# Recognizing the loops and strands of a Bacteroidota phage protein

This site on a phage protein from Bacteroidota poses a problem of mixed chemistry. Acidic and basic side chains lie among aromatic rings and exposed loop backbone. A binder must cover the nonpolar surfaces while compensating the polar groups for any water it displaces. The binder here is an antibody Fv, with VH and VL each numbered sequentially along the chain.

Target: MNIKLCYLYRDGANYKRYGKVVFENTSLLPLHKIGTAIIASLIEGEWFYAKKWNLPDLHFDKWDNEIDHDYHEYSGIEETEEQPTQGDISDFLKQISNEH

Starting design: VH: EVQLQQSGTVLARPGASVKMSCEASGYVSSNSKFHWVKQRPGQGLEWIGAIRLESGKTSYIQKFKGKAKLTAVTSTTSVYMELSSLTNEDSAVYYCTLNAPPMLMYYWGQGTLVTVSA VL: EIVLTQSPVTLSVTPGDSVSLSCRASRDVKNLLHWFQQTSHESPRLLIKYANELMSGIPSRFSGSGSGTDFTLSINSVETEDFGMYFCQQVKQLPFTFGGGTKLEIK

Folding the sequences together gives this model.
């Protein structure tokens, strides 16, 4: 089973854009261990920079300095049969543990 | 992680002015917004105003216009609040807070106690 | 400016009780309402964002509901560390405002 990571961008007016990516799980890591590792890499347990995590940017088309910002929010993970859009989950976990 | 360090306790006389500081450590984004909040002993929270770090743009609640003046220094990621014409009603703890984007007052300083007495 | 009215002013309970705290806005704030906790001379802590979204690390016994003008903070099975002040805050429009607070105290 592949791993789907769900995340979102929220602007200052609370409009949200949702995104997802799919990883392979060739090492068969348990879902709860993956989740724990992701949370440990989040800013204050909540936020991340999509660019530093090599995830698609979810900002709306028109940047507004009064409401836009650099943070994205982690929503969760689940097992999936969807085709991978990214690499392997273990490589991703190594990458984000080094970034902060 | 972001931390906010506020300046120390102030003892002041009526009619004087006080200027307090709030310095952020850690990463602070270019469009960060700081807020100041008043709390009298045993009472609730009162929003004073806000300042955007890079532009210096301010906003205030009407009660504090002319009373509070917010300034910022981008190079040190510091903000300041000056309170003028102090009275007994100004005796309170004053918190600075920094938004977690977008509009969450997530990071709080430890507070600055101001005591105004004759 | 938007006035937030919290009730009750004080709520006296025994640990294990379940409680609800009310926040009512004078104008529609949509879901741009946050809840803060302040225990014992410490700085306020953000509990719930956008009416019903728990901050990371906040126990699941806390929940928020409501939109528009009527909002509720609920605590299922109050624990001793929950006693203190609770404030709602609107960020729909400047100037931002806080409610007057509800004191949760041990009976």

All structures and binding outcomes described here are computational predictions, not assay results. Each variant is built on and compared with the current lead, initially the starting design.

## 1. VH N31H and VL E53G

Together, these swaps likely make the Fv a looser binder than the current lead. In the lead, VH N31 hydrogen-bonds to the backbone of target N65 and D68, while VL E53 forms a salt bridge with target R10. Histidine changes the hydrogen-bond geometry and glycine removes the charge. The variant has no reliable modelled pose, and either swap could be responsible.

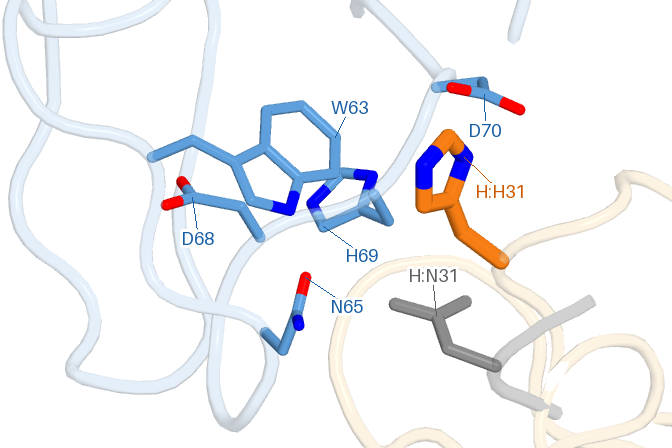
VH N31H near target N65 and D68, with the old side chain gray, the new one orange and target residues blue. Each close-up shows one of several predicted models, with close polar atoms joined by dashes; the text counts only contacts that most of the models share.

## 2. VH Y107A and VL S56D

In simulations, this variant is predicted to bind less favorably than the current lead. VH Y107 rests against target E44, and VL S56 hydrogen-bonds to the target backbone at G45 and E46. Alanine removes the ring, while aspartate brings negative charge toward an acidic loop. Both are plausible costs, but no dependable pose emerges to show either.

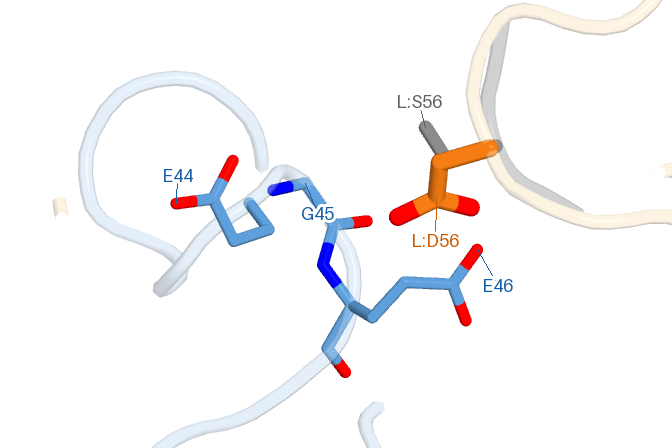
VL S56D beside target E44, G45 and E46, with the variant laid onto the earlier design's pose.

## 3. VL L32A

In silico, affinity with L32A declines relative to the current lead. The CDR-L1 leucine lies against target N14, which a lone methyl group may not reach. The variant's placement is uncertain, so lost packing remains an inference.

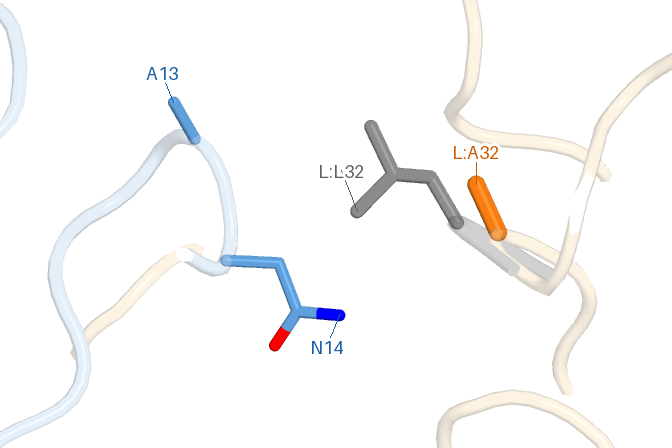
VL L32A beside target A13 and N14.

## 4. VL L32I

Following L32I, the target is predicted to be bound about as well as by the current lead. Isoleucine keeps the contact with target N14, although VH N31 loses its hydrogen bond to target N65. Set beside alanine, this suggests that aliphatic bulk matters more than exact branching. Leucine stays.

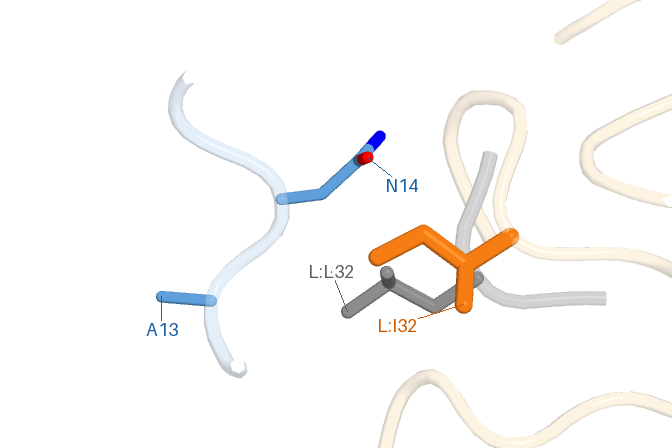
VL L32I beside target A13 and N14.

## 5. VH Y27V

In silico, Y27V should leave affinity about unchanged. This CDR-H1 tyrosine only grazes target Y49 and D70, and valine makes no persistent contact. The ring apparently contributes little, and the lead stands.

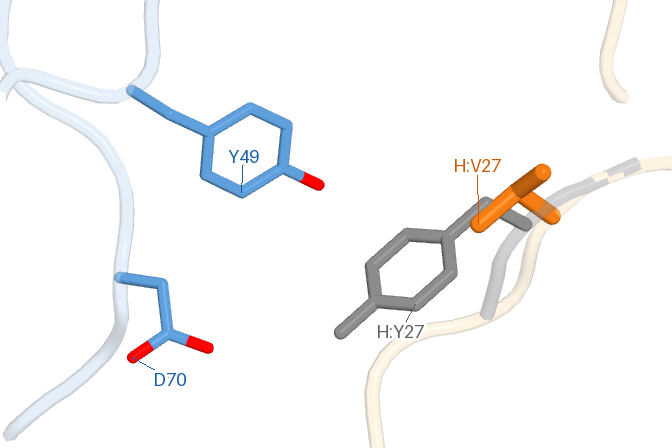
VH Y27V near target Y49 and D70.

## 6. VH P101F

P101F likely makes the Fv a much tighter binder than the current lead. The CDR-H3 proline touches target H69 and Y71. Phenylalanine keeps H69, leaves Y71 and reaches G12 and W47. Its broad ring probably suits both the aromatic neighbors and the backbone that glycine leaves exposed.

Other contacts shift too. VH K33 replaces VH K57 in pairing with target E66, VH P102 moves from target D11 toward E66 and I67, and VH N31 loses its bond to target D68. This variant becomes the lead.

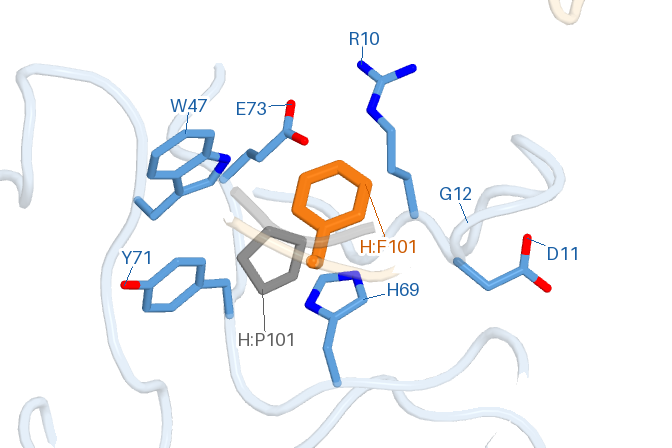
VH P101F among target G12, W47, H69 and Y71.

## 7. VH M103R and VL K30R

In simulations, this variant is predicted to bind more favorably than the current lead. VH M103 touches target G12 and I67, whereas arginine retains only G12. VL K30 merely brushes target Y15, but arginine lies against it and hydrogen-bonds to the backbone of target A13. The flat, hydrogen-donating guanidinium group suits both roles, although the gain cannot be assigned to one swap. Both are carried forward.

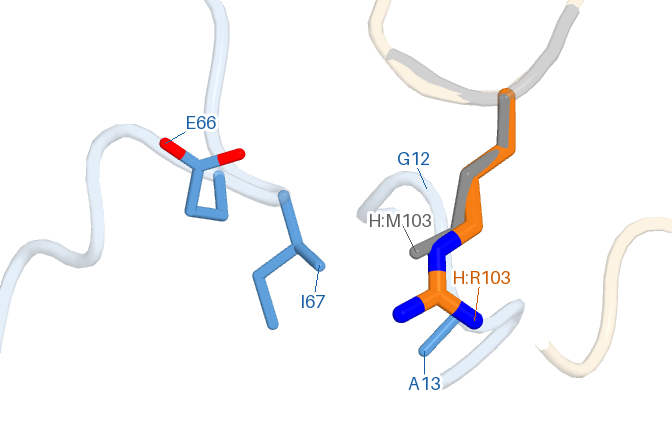
VH M103R near target G12, A13, E66 and I67.

## 8. VH Y106N and VL L32I

In silico, this variant's affinity falls far below that of the current lead. VH Y106 spans target E44 and W47, which asparagine scarcely reaches. VH L104 and VL M55 also lose W47, and M55 loses target E46. VL 32, now against target A13, keeps that contact as isoleucine. Since L32I alone is tolerated in the starting design, the missing tyrosine is the likelier cause.

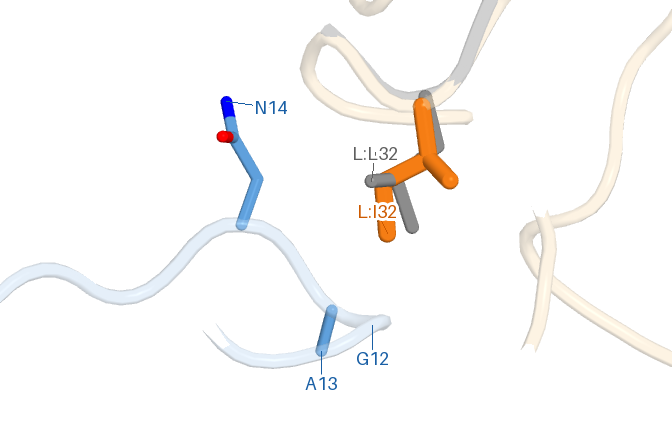
VL L32I beside target G12, A13 and N14.

## 9. VH Y106Q

Following Y106Q, the target is predicted to be bound far worse than by the current lead. Glutamine hydrogen-bonds to target E44 but gives up tyrosine's packing against E44 and W47. VH L104 and VL M55 again lose W47, while VH F101 picks up target R10. An added hydrogen bond seems a poor exchange for a nonpolar cluster around the tryptophan.

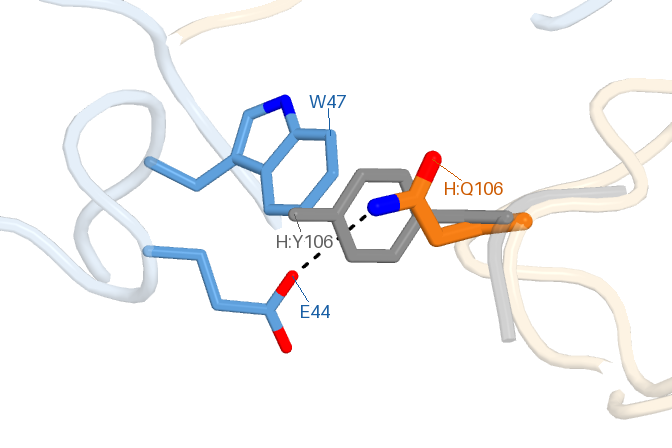
VH Y106Q beside target E44 and W47.

## 10. VH Y106L

In silico, Y106L should lower affinity for the target. Leucine keeps target W47 but loses E44, and VL M55 slips off W47. The penalty is milder than with glutamine, suggesting that nonpolar bulk does part of the job, while tyrosine's longer, flat side chain serves both target residues.

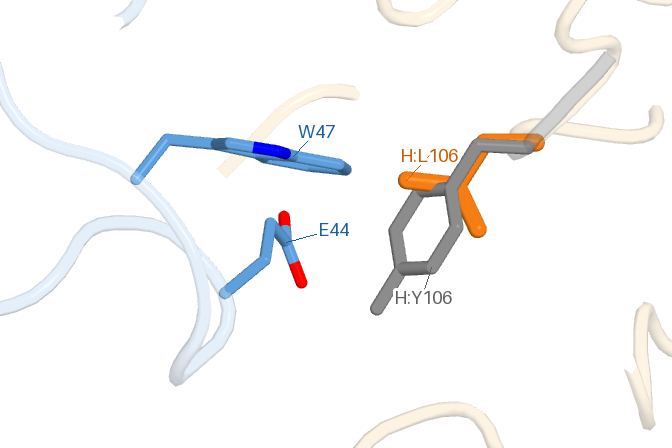
VH Y106L beside target E44 and W47.

## 11. VH F101L

F101L likely makes the Fv a looser binder than the current lead. Leucine still meets target W47 and H69 but no longer G12, and VL Y50 loses its hydrogen bond to the G12 backbone. Hydrophobicity alone appears insufficient, with the ring's reach probably helping to seat this target loop.

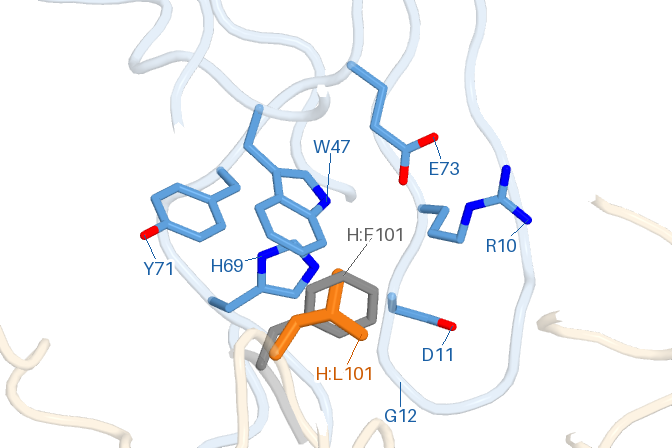
VH F101L among target G12, W47 and H69.

## 12. VH Y27Q and VL L32Y

In simulations, this variant is expected to bind far less favorably than the current lead. VH Q27 turns a glancing contact with target Y49 into a firmer one and hydrogen-bonds to target K52. VL Y32 keeps leucine's contact with target A13 and adds a bond to its backbone.

However, VL R30 loses both target A13 and Y15, and VH Y107 loses its hydrogen bond to target E44. The larger residue at VL 32 may displace R30, though neither swap is tested alone.

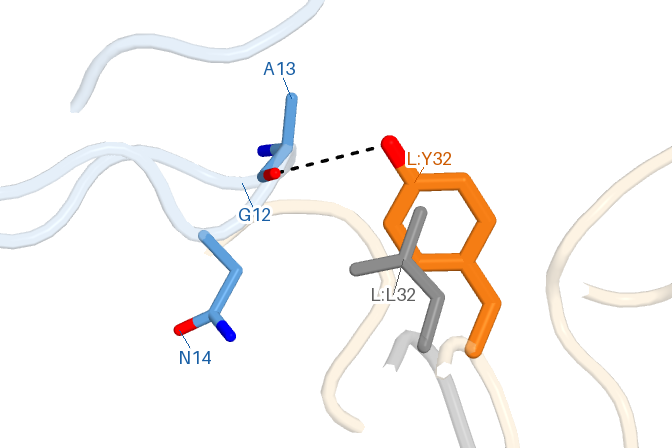
VL L32Y beside target G12, A13 and N14.

## 13. VH Y106H and VH Y107N

In silico, this variant's affinity declines relative to the current lead. Histidine preserves the packing of VH 106 against target E44 and W47 and adds a hydrogen bond to E44. Asparagine at VH 107 gives up tyrosine's hydrogen bond and packing with E44, leaving only a faint contact. That loss may explain the decline, but the smaller ring at 106 could also contribute.

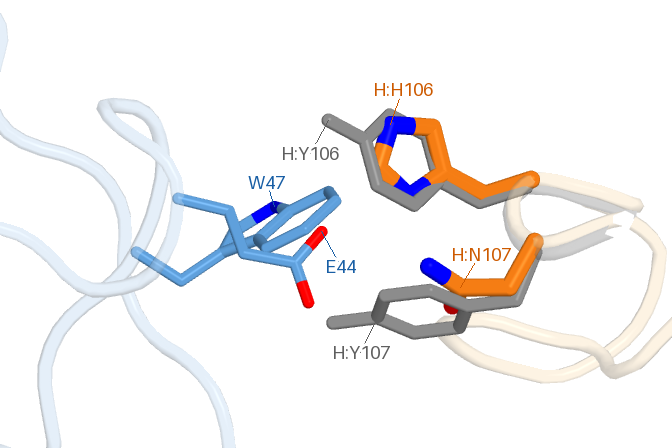
VH Y106H and Y107N beside target E44 and W47.

## 14. VH A100N and VL S56V

Following these swaps, the target is predicted to be bound far worse than by the current lead. VH A100 sits against target W47, whereas asparagine meets Y71 instead. VL V56 still touches target E46 but loses serine's contact with G45 and its hydrogen bonds to that loop.

Elsewhere, VH F101 leaves target G12, and VL Y50 and N31 lose their hydrogen bonds to target G12 and N14, respectively. The disturbance is widespread and cannot be pinned on one swap.

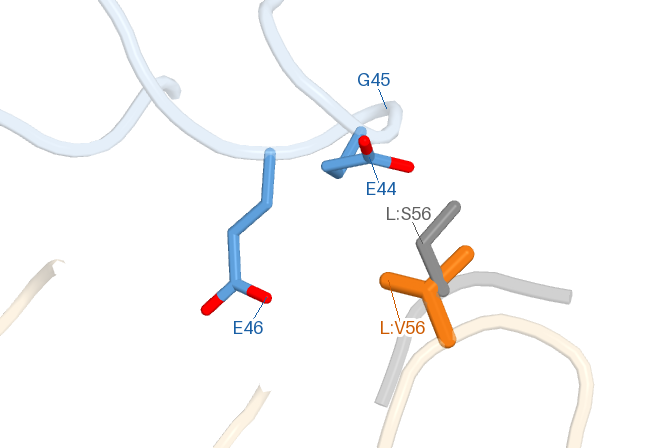
VL S56V beside target E44, G45 and E46.

## 15. VH Y27I

In silico, Y27I should not appreciably alter affinity. Tyrosine's marginal contact with target Y49 disappears, and isoleucine forms no lasting replacement. As with valine, the result suggests a peripheral position. Tyrosine is kept.

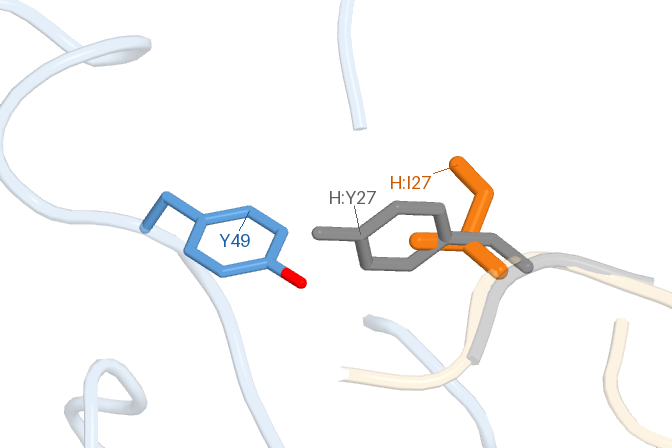
VH Y27I near target Y49.

## 16. VH A100T

A100T likely makes the Fv a much looser binder than the current lead. Threonine keeps alanine's contact with target W47 and adds Y71, but VH L104 loses W47. VH E1 also approaches the like-charged target E44, while VL K49 gains a salt bridge with target E73. The space beside the tryptophan probably accommodates a methyl group better than a branched, polar side chain.

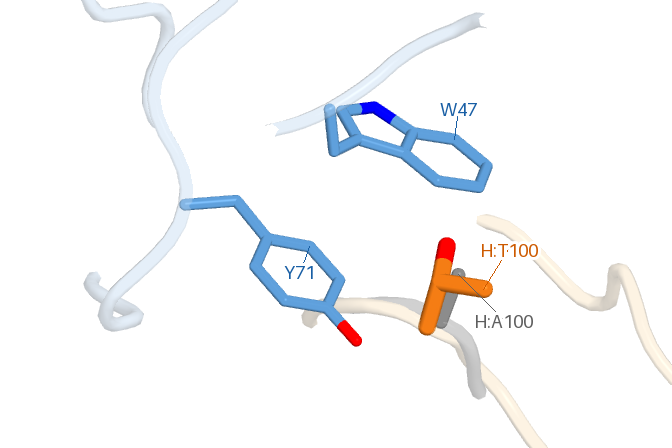
VH A100T beside target W47 and Y71.

## 17. VL R30K and VL M55E

In simulations, this variant is predicted to bind less favorably than the current lead. Lysine at VL 30 loses the hydrogen bond to target A13 and only skims Y15. Glutamate at VL 55 replaces methionine's packing against target E46 and W47 with a negative charge near E46, and VL S56 loses its packing against target G45. Both lost contacts and repulsion could contribute.

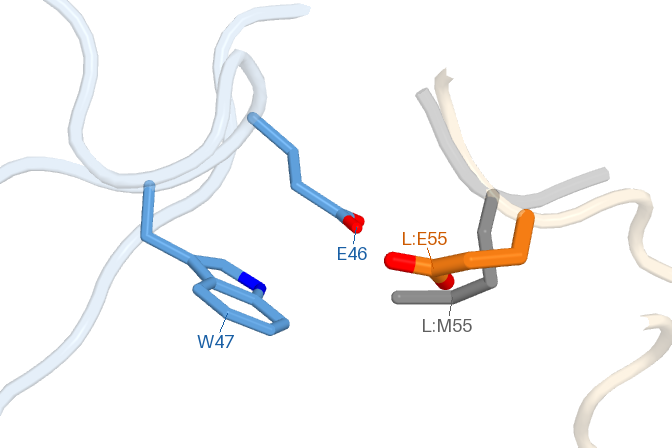
VL M55E beside target E46 and W47.

## 18. VH R103S and VL N31D

In silico, this variant's affinity drops below that of the current lead. Serine at VH 103 hardly reaches target G12, which arginine contacts. Aspartate at VL 31 keeps asparagine's hydrogen bond to target N14 and adds packing, but VL E53 loses a salt bridge with target K16. The shorter side chain and the new charge are both possible causes.

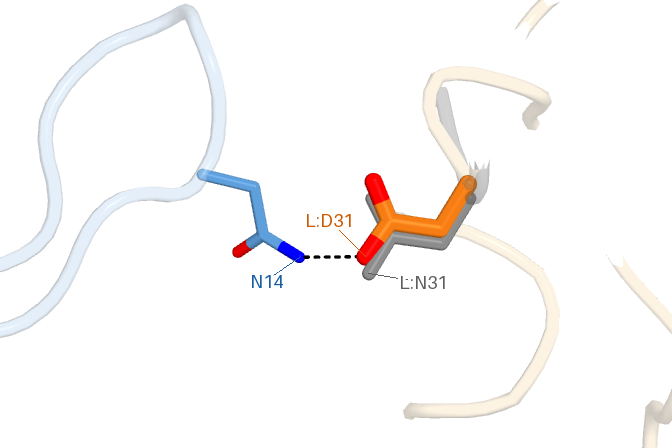
VL N31D beside target N14.

## What the target asks of a binder

The best design is variant 7, carrying VH P101F, VH M103R and VL K30R. It is predicted to bind far better than the starting design, with a confidently modelled interface.

Final design: VH: EVQLQQSGTVLARPGASVKMSCEASGYVSSNSKFHWVKQRPGQGLEWIGAIRLESGKTSYIQKFKGKAKLTAVTSTTSVYMELSSLTNEDSAVYYCTLNAFPRLMYYWGQGTLVTVSA VL: EIVLTQSPVTLSVTPGDSVSLSCRASRDVRNLLHWFQQTSHESPRLLIKYANELMSGIPSRFSGSGSGTDFTLSINSVETEDFGMYFCQQVKQLPFTFGGGTKLEIK

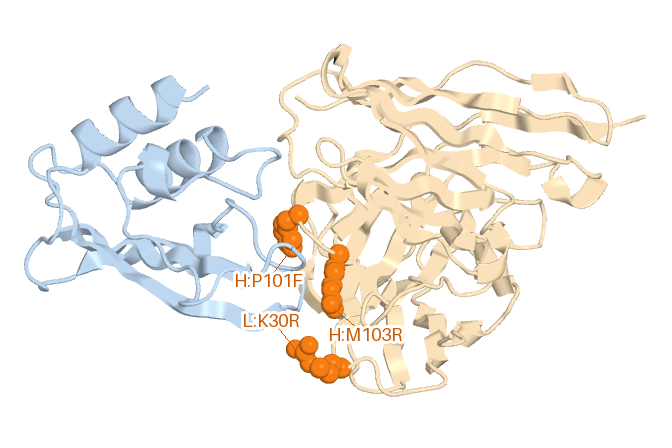
The final complex, with the target pale blue, the binder pale orange and the side chains that differ from the start as orange spheres.

The predictions favor a close-fitting cluster around target W47. Single swaps support phenylalanine at VH 101, reaching target G12 and H69 as well; tyrosine at VH 106, spanning target E44 and W47; and a small alanine at VH 100. VH L104 and VL M55 complete the cluster.

Along the target's G12 to Y15 stretch, the predictions favor a medium-sized aliphatic residue at VL 32 and, as a pair, arginines at VL 30 and VH 103. The acidic target loop from E44 to E46 is met by the hydroxyl-bearing VH Y107 and VL S56, whose support comes only from paired swaps. Salt bridges join VH K33 and R52 to target E66, VL K49 to target E46, and VL E53 to target R10 and K16, though none is tested in isolation. VH 27 tolerates valine or isoleucine without benefit.

The predictions disfavor replacing the rings at VH 101 and 106 with non-aromatic side chains, enlarging VH 100, trimming VL 32 and, less certainly, placing acids beside target E46. Several variants gain a hydrogen bond yet lose predicted affinity, so a new contact has to be weighed against those it disturbs.